An exposed tryptophan, a cluster of acidic side chains and a stretch of loop backbone lie close together on this face of thioredoxin, a small redox protein, here from a bacterium of the Terrabacteria group. The chemical problem is that nonpolar surface benefits from being covered, while charges and backbone groups pay for any water they lose unless they find a new partner.

Target sequence: MNKAVHVTTASFEEQVLLSDQTVIVDFYADWCGPCKMLAPVLEQIGNEHGDVKIAKVNVDEEPALAERYRVRGIPYLALFQGGKLSKQVVGYQPKAALERNLGLTAVSS

Starting nanobody (VHH): QVQLVESGGGLVQAEGSLRLSCLVSGDISGDYALGWYRQAPGKQREFVARITNDGTIKYADSVRGRFTISKDNSKKTLYLQMGSLQPEDTAVYYCRLSRYGLYWGQGTQVTVSS

Predicted structure:
């Protein structure tokens, strides 16, 4: 199951920065409509791209992480590779646009 | 444009109480949350409490049972009633509005002496 992993300030280094996988971090809030629309899109991406891990950070509960990555609006997606932030997307986008903007290979077929 | 102005901070003795207020100016319709955060010297800013536009409330474990968040929609004011204060609660307290953007106030100092 490629369910998203909830990440806190305390677990961020282990779950995101030290991960062997490409990690998409979803900065979200429970009350955010566009964030809710994005969640199933990210689950689909995680299921289709076996090398991609989905992590979620609640911006209401983790202000230090949101500040560290200068998150000024939600949803905010940050792609980490080898412990480095390499790409970011702000706002809802449909799956194909999101895959393109995050540099993911579209699923063939 | 949204502005947030905190008030009510000050010096209080341990076990005392204090009520913080945050006046929200500007139009805040739709889905949003108002919250209180704090930053003690040498520490990262941390979550204290949050209330959504529909009244759903969440607290940090460290303040549950001692602090109460509330809002008055007619006055556009967010409140934090702080009870049983301890020196560890000493911090600058910030009001935050969360919508699609995140907006901070300038903060109000709370100092709890023993």
């Amino acid at each position: 199951m490629n369910k998203a992993v909830h990440v806190t300030t305390a677990s961020f280094e282990e779950q995101v920065l030290l991960s062997d996988q490409t990690v998409i971090v979803d900065f979200y809030a429970d009350w955010c409509g566009p964030c809710k629309m994005l969640a199933p899109v990210l689950e689909q991406i995680g299921n289709e791209h076996g090398d991609v891990k989905i992590a979620k950070v609640n911006v209401d509960e983790e202000p230090a992480l949101a500040e560290r990555y200068r998150v000024r609006g939600i949803p905010y997606l940050a792609l980490f590779q080898g412990g480095k932030l390499s790409k970011q997307v702000v706002g809802y986008q449909p799956k194909a646009a999101l895959e393109r903007n995050l540099g993911l290979t579209a699923v063939s077929s | 444009q949204v502005q947030l102005v905190e008030s009510g901070g000050g010096l209080v003795q341990a076990e005392g109480s204090l009520r913080l207020s945050c006046l929200v100016s500007g139009d805040i319709s739709g889905d949003y949350a108002l919250g209180w955060y704090r930053q003690a010297p040498g520490k990262q800013r941390e979550f204290v409490a949050r209330i959504t536009n529909d009244g759903t409330i969440k607290y940090a474990d460290s303040v549950r049972g001692r602090f109460t968040i509330s809002k008055d929609n007619s006055k556009k004011t967010l409140y934090l009633q702080m009870g049983s204060l301890q020196p560890e609660d000493t911090a600058v307290y910030y009001c935050r509005l969360s919508r699609y953007g995140l907006y901070w106030g300038q903060g109000t100092q709370v100092t709890v002496s023993s």

Nothing here was measured: the structures were predicted, and every effect on binding was judged from a structure prediction model's rating of the interface. Numbering is sequential along each chain and follows no antibody scheme.

In the starting complex, the nanobody's Ala33 (CDR1), Thr52 (CDR2) and Ser98 (CDR3) surrounded the target's Trp31. Its Arg50 and Arg96 formed salt bridges with target Asp60, and its framework residues Tyr37 and Phe47 lay against the same acidic loop. A script chose the edits, and each mutant was built on the best design so far and compared with it.

The first mutant had phenylalanine in place of Leu102, a CDR3 residue whose backbone was hydrogen-bonded to that of target Arg72. Predicted affinity increased, and the edit was carried forward. The new ring rested against the target's Val59 and Val71, and the nanobody's Tyr100 gained contact with target Cys32. Phenylalanine probably reached a hydrophobic patch that leucine had left uncovered.

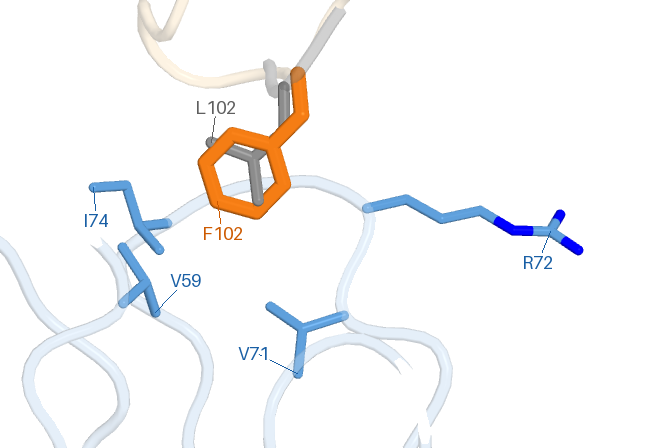
Phenylalanine (orange) in place of Leu102 (gray), with target Val59, Val71, Arg72 and Ile74 in blue. In every panel, a dashed line is a polar contact in that particular model; the text goes by what most predictions agree on, which may be fewer bonds.

Next came leucine in place of Ala33, whose methyl group sat against target Trp31. By the model, this mutant was far less likely to bind, and it was dropped. No reliable arrangement of the complex emerged, so there were no new contacts to read. A plausible explanation is that the space beside the indole ring could not hold a branched side chain.

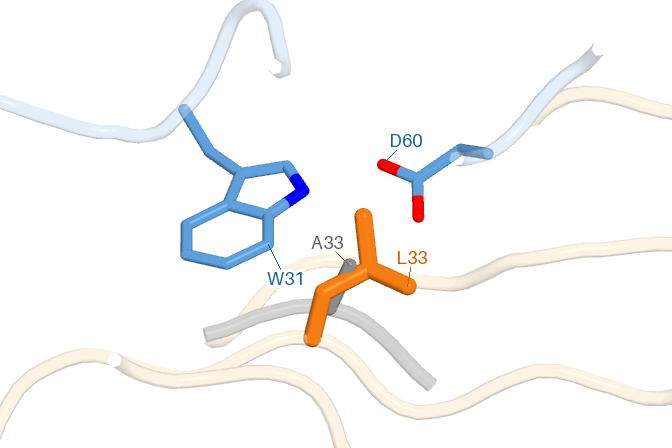
Leucine in place of Ala33, with target Trp31 and Asp60.

Methionine was then tried in place of Arg99, a CDR3 residue that only grazed the target's Trp31 and Ile74. Predicted affinity stayed about the same, so arginine remained. Methionine kept just a faint contact with Trp31, which suggests that this position lay at the margin of the interface, where the positive charge contributed little.

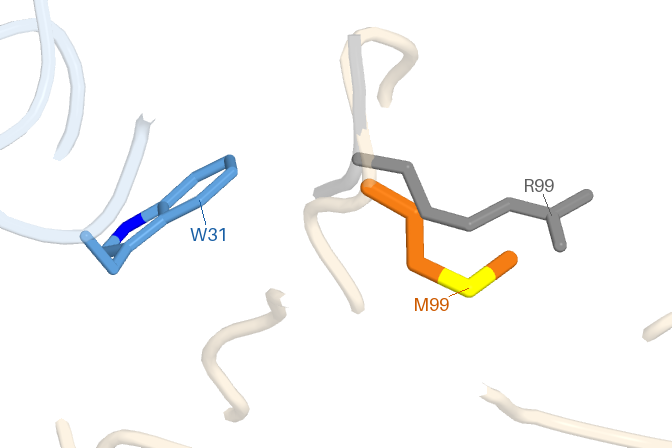
Methionine in place of Arg99, with target Trp31.

Another mutant combined lysine in place of Tyr32, in CDR1, with arginine in place of Ser98. The tyrosine had brushed target Trp31, and the serine had lain directly against it. The result was expected to be a much weaker binder and was discarded. The model could not place it with confidence. A long, charged arginine may have crowded the tryptophan, but the effects of the two edits could not be separated.

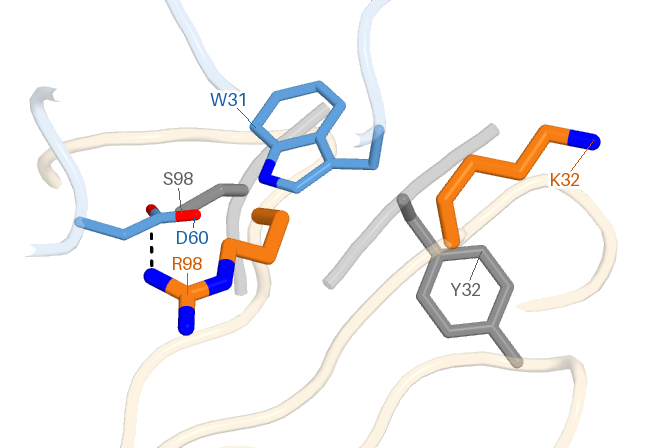
Lysine in place of Tyr32 and arginine in place of Ser98, with target Trp31 and Asp60.

Asparagine in place of Ala33 put a polar amide where a methyl group had met target Trp31. Predicted affinity fell sharply, and alanine stayed. Asparagine still contacted the tryptophan, but the nanobody's Tyr100 lost its contacts with target Cys32 and Pro34 and its backbone hydrogen bond to Ile74. Extra bulk in CDR1 may have shifted the nanobody enough to unseat part of CDR3.

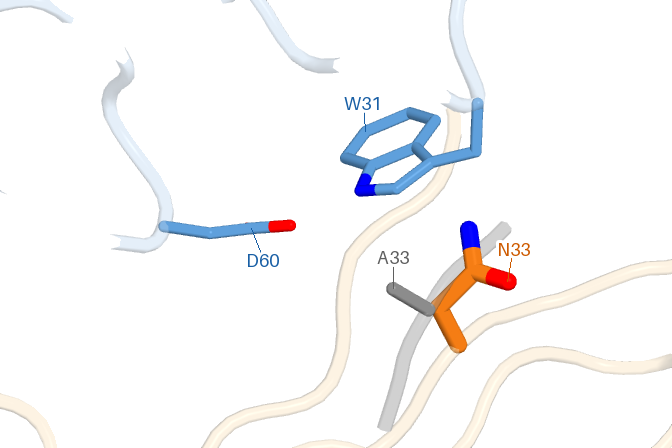
Asparagine in place of Ala33, with target Trp31 and Asp60.

Within CDR3, lysine in place of Arg96 was paired with histidine in place of Ser98. The arginine had formed a salt bridge with target Asp60 and a hydrogen bond to the backbone of Val59, while the serine adjoined Trp31. The model made this pair far less likely to bind, and neither edit was kept.

Histidine contacted target Trp31 and Ile74 and hydrogen-bonded to Asp60, but lysine scarcely reached Val59 or Asp60. The nanobody's Phe47 and Tyr100 also lost contacts. Lysine lacks the reach and the broad hydrogen-bonding edge of arginine, which could explain the loss, although histidine may have shared the blame.

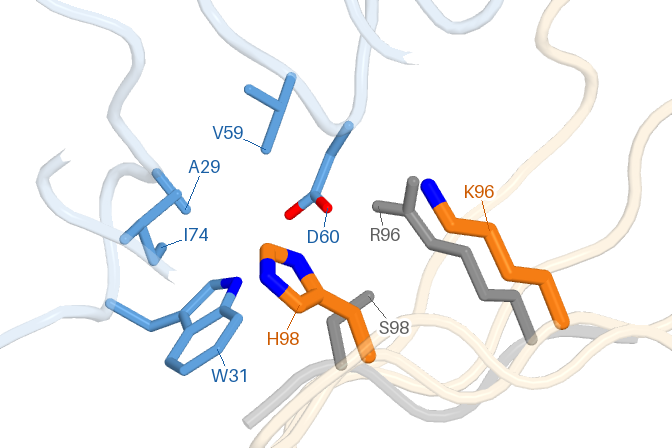
Lysine in place of Arg96 and histidine in place of Ser98, with target Trp31, Val59, Asp60 and Ile74.

In CDR2, glutamine went in place of Arg50, which had lain along target Asp60 and formed a salt bridge with it. A large decrease in predicted affinity followed, so arginine was retained. Glutamine still touched Asp60 and hydrogen-bonded to it. Elsewhere in the nanobody, Ser98 gained a hydrogen bond to that aspartate and Arg99 settled against target Trp31, while Gln44, Phe47 and Tyr100 lost contacts. Neutral hydrogen bonds were apparently a poor substitute for a positive charge beside the carboxylate.

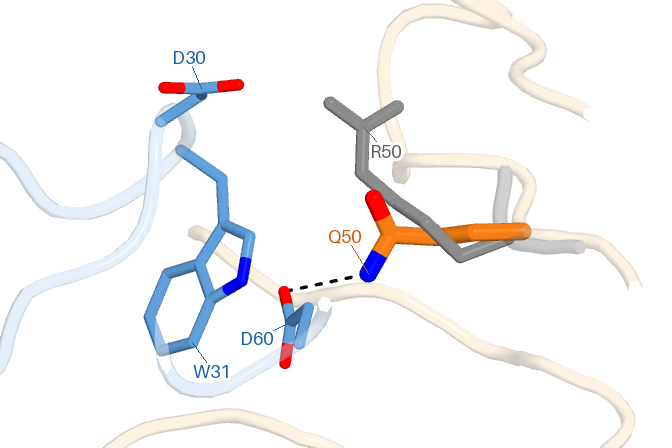
Glutamine in place of Arg50, with target Asp30, Trp31 and Asp60.

The next mutant carried phenylalanine in place of Thr52, the CDR2 residue flanking target Trp31. It was expected to be a far weaker binder and was set aside. The prediction gave no dependable bound structure. Aromatic rings can stack favorably on tryptophan, but they need room to do so, and this position probably offered too little.

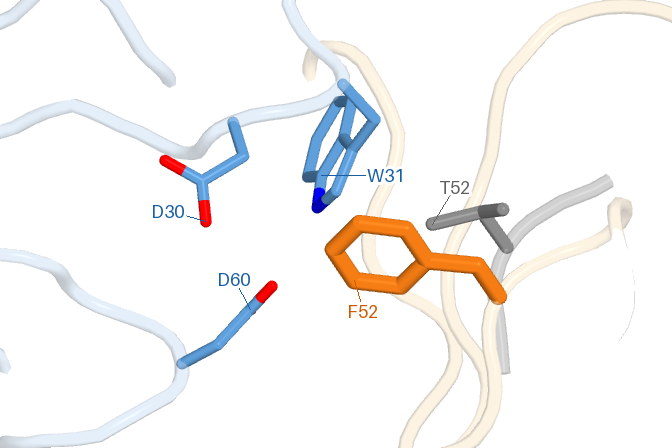
Phenylalanine in place of Thr52, with target Asp30, Trp31 and Asp60.

Histidine in place of Phe102 changed the ring that covered the target's Val59 and Val71. Binding became much less likely, by the model, and phenylalanine stayed. With the docking too uncertain to interpret, the reason has to be inferred from chemistry: imidazole is smaller and more polar than a phenyl ring, and valine side chains offer its nitrogens no hydrogen-bond partners.

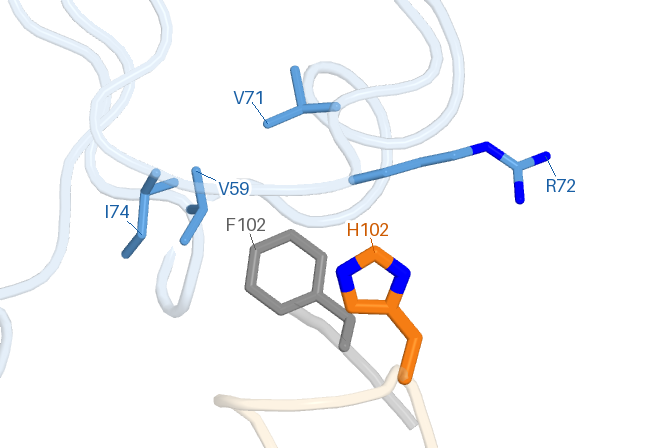
Histidine in place of Phe102, with target Val59, Val71, Arg72 and Ile74.

Alanine in place of Ser98 removed a hydroxyl from a side chain lying against target Trp31. This mutant was expected to be a stronger binder and became the best design so far. Alanine preserved the contact, and the nanobody's Tyr100 now leaned on the tryptophan too. A methyl group likely suited the indole surface better, since it fitted the same space without the cost of stripping water from a hydroxyl.

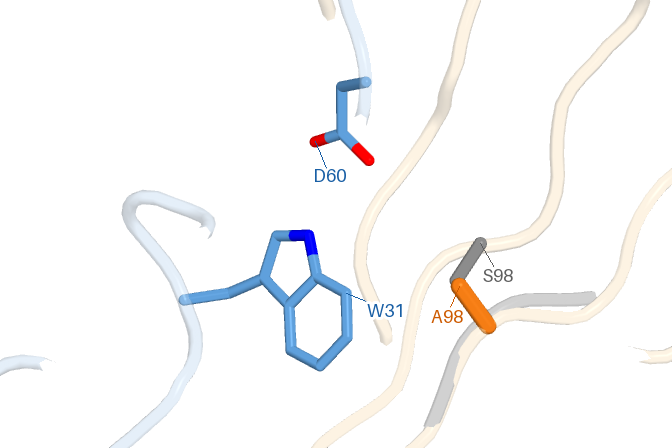
Alanine in place of Ser98, with target Trp31 and Asp60.

On that background, arginine was put in place of Tyr100. This CDR3 tyrosine had contacted the target's Trp31, Cys32 and Pro34 and shared a backbone hydrogen bond with Ile74. Predicted affinity was essentially unchanged, and the edit was not adopted. Arginine made only glancing contact with target Arg72, Gly73 and Ile74. The contacts did not explain why giving up so much cost so little.

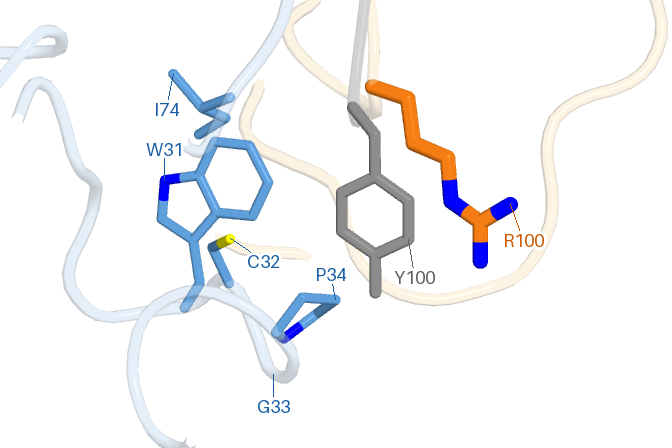
Arginine in place of Tyr100, with target Trp31, Cys32, Pro34 and Ile74.

Methionine in place of Ala33 came together with serine in place of Arg99. The alanine had sat snugly by target Trp31, whereas the arginine had skimmed Trp31 and Ile74. Predicted affinity decreased steeply, and both edits were dropped. Methionine touched target Trp31 and Asp60, and serine kept the light contacts of its predecessor. The nanobody's Arg50 lost its close fit against Asp60, and Tyr100 drew away from target Trp31 and Cys32. Crowding at position 33 would agree with the earlier single edits there, though this mutant did not isolate it.

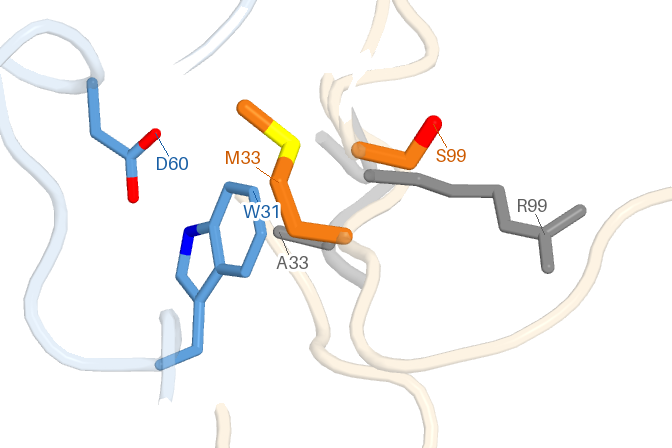
Methionine in place of Ala33 and serine in place of Arg99, with target Trp31 and Asp60.

Isoleucine was tested in place of Phe102, which by then lay against the target's Val59, Val71 and Arg72 and hydrogen-bonded to the Arg72 backbone. The model pointed to a weaker binder, so phenylalanine was kept. Isoleucine held on to Val71, Arg72 and the hydrogen bond but lost Val59, and the nanobody's Tyr100 lost target Trp31 and Cys32. Being hydrophobic seemed insufficient without the length to span the patch.

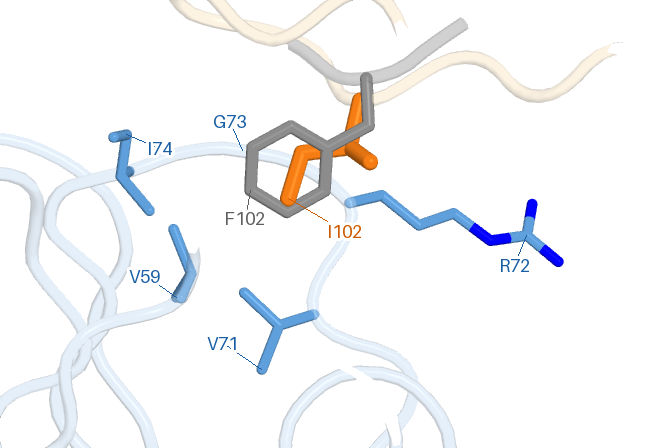
Isoleucine in place of Phe102, with target Val59, Val71, Arg72, Gly73 and Ile74.

Leucine in place of Tyr32 altered a CDR1 residue at the fringe of target Trp31. The mutant was about as likely to bind as before, by the model, and tyrosine remained. Leucine made the same marginal contact, although the nanobody's Tyr100 slipped off the tryptophan. An aromatic ring at position 32 therefore appeared dispensable.

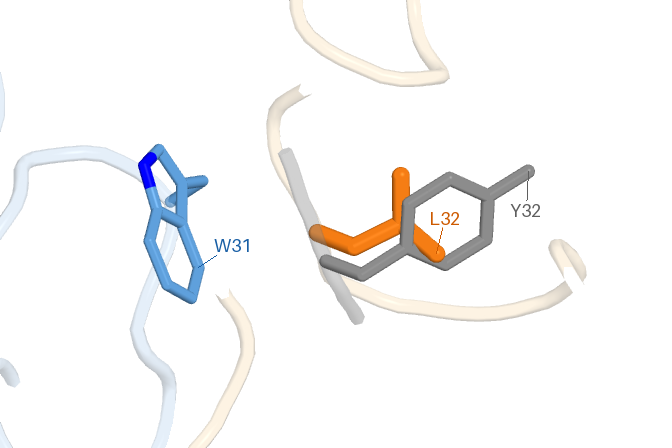
Leucine in place of Tyr32, with target Trp31.

A further CDR3 mutant had methionine in place of Arg99 and leucine in place of Gly101. The arginine had lightly touched target Trp31 and Ile74, and the glycine had done the same with Arg72 and Gly73. Predicted affinity rose, and both edits entered the best design so far.

The new residues made the same slight contacts as the old ones, and the nanobody's Tyr100 lost target Trp31 and Cys32, so these contacts did not account for the gain. Methionine alone had made no clear difference on an earlier background, which hints at a role for leucine, perhaps in restricting a loop that glycine left flexible. However, leucine was never tested alone.

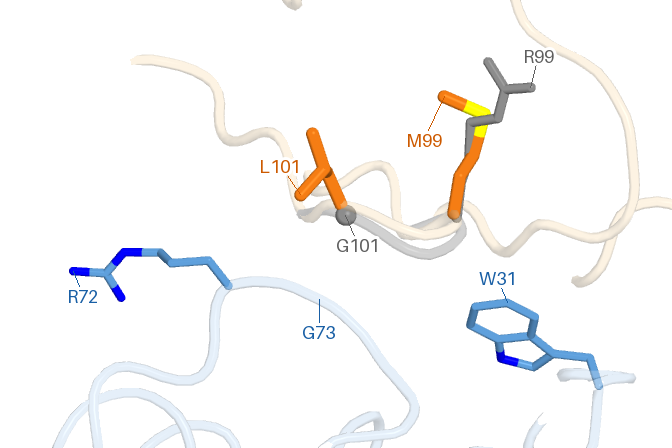
Methionine in place of Arg99 and leucine in place of Gly101, with target Trp31, Arg72 and Gly73.

Asparagine was then placed in CDR2 in place of Arg50, still a salt-bridge partner of target Asp60. Predicted affinity decreased, and the edit was rejected. Asparagine hydrogen-bonded to the aspartate but no longer lay along it or balanced its charge. As with glutamine, a neutral amide seemed unable to do the job of arginine.

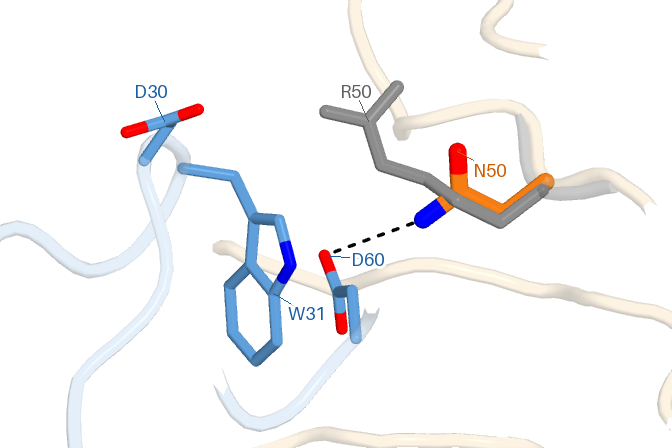
Asparagine in place of Arg50, with target Asp30, Trp31 and Asp60.

Leucine in place of Phe102 restored the starting residue where the ring now contacted the target's Val59, Val71, Arg72, Gly73 and Ile74. This mutant was expected to be a weaker binder and was not kept. Leucine retained only the contact with Arg72 and the backbone hydrogen bond to it. That supported the idea that the advantage of phenylalanine came from the surface its side chain covered.

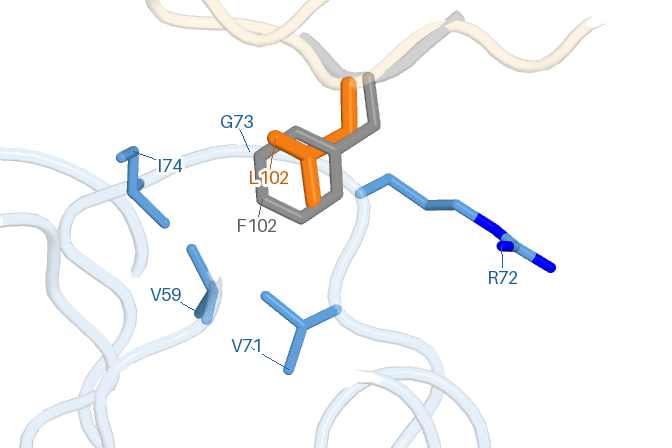
Leucine in place of Phe102, with target Val59, Val71, Arg72, Gly73 and Ile74.

The best design overall had alanine in place of Ser98, methionine in place of Arg99, leucine in place of Gly101 and phenylalanine in place of Leu102, all in CDR3. Its interface was modelled with confidence, and it was expected to be a far stronger binder than the starting nanobody.

Final sequence: QVQLVESGGGLVQAEGSLRLSCLVSGDISGDYALGWYRQAPGKQREFVARITNDGTIKYADSVRGRFTISKDNSKKTLYLQMGSLQPEDTAVYYCRLAMYLFYWGQGTQVTVSS

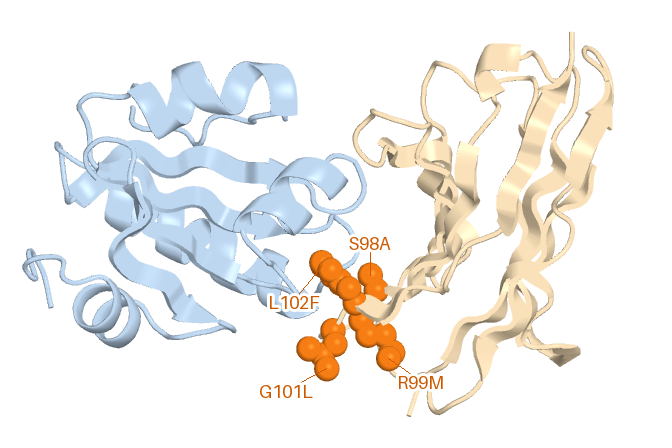
The whole final complex, with the target in pale blue, the nanobody in pale orange and the side chains that differ from the start as orange spheres.

Around the target's Trp31, the predictions favored small side chains on the binder: alanine at positions 33 and 98 and threonine at 52. For the acidic loop they favored Arg50 and Arg96 paired with target Asp60, although Arg96 was only changed alongside another edit. The binder's Tyr37 and Phe47 also lined that loop, and its Lys58 formed a salt bridge with target Glu61, but none of these was varied.

For the patch formed by target Val59 and Val71 through Ile74, the model preferred a large nonpolar ring at binder position 102, with CDR3 backbone hydrogen bonds to target Arg72 and Ile74 alongside it. Binder positions 32, 99 and 100 each tolerated a substitution, and Met99 with Leu101 was favored as a pair. On these predictions, the things to avoid are added bulk beside the tryptophan at positions 33, 52 and probably 98, a neutral amide at 50, and a smaller or more polar side chain than phenylalanine at 102.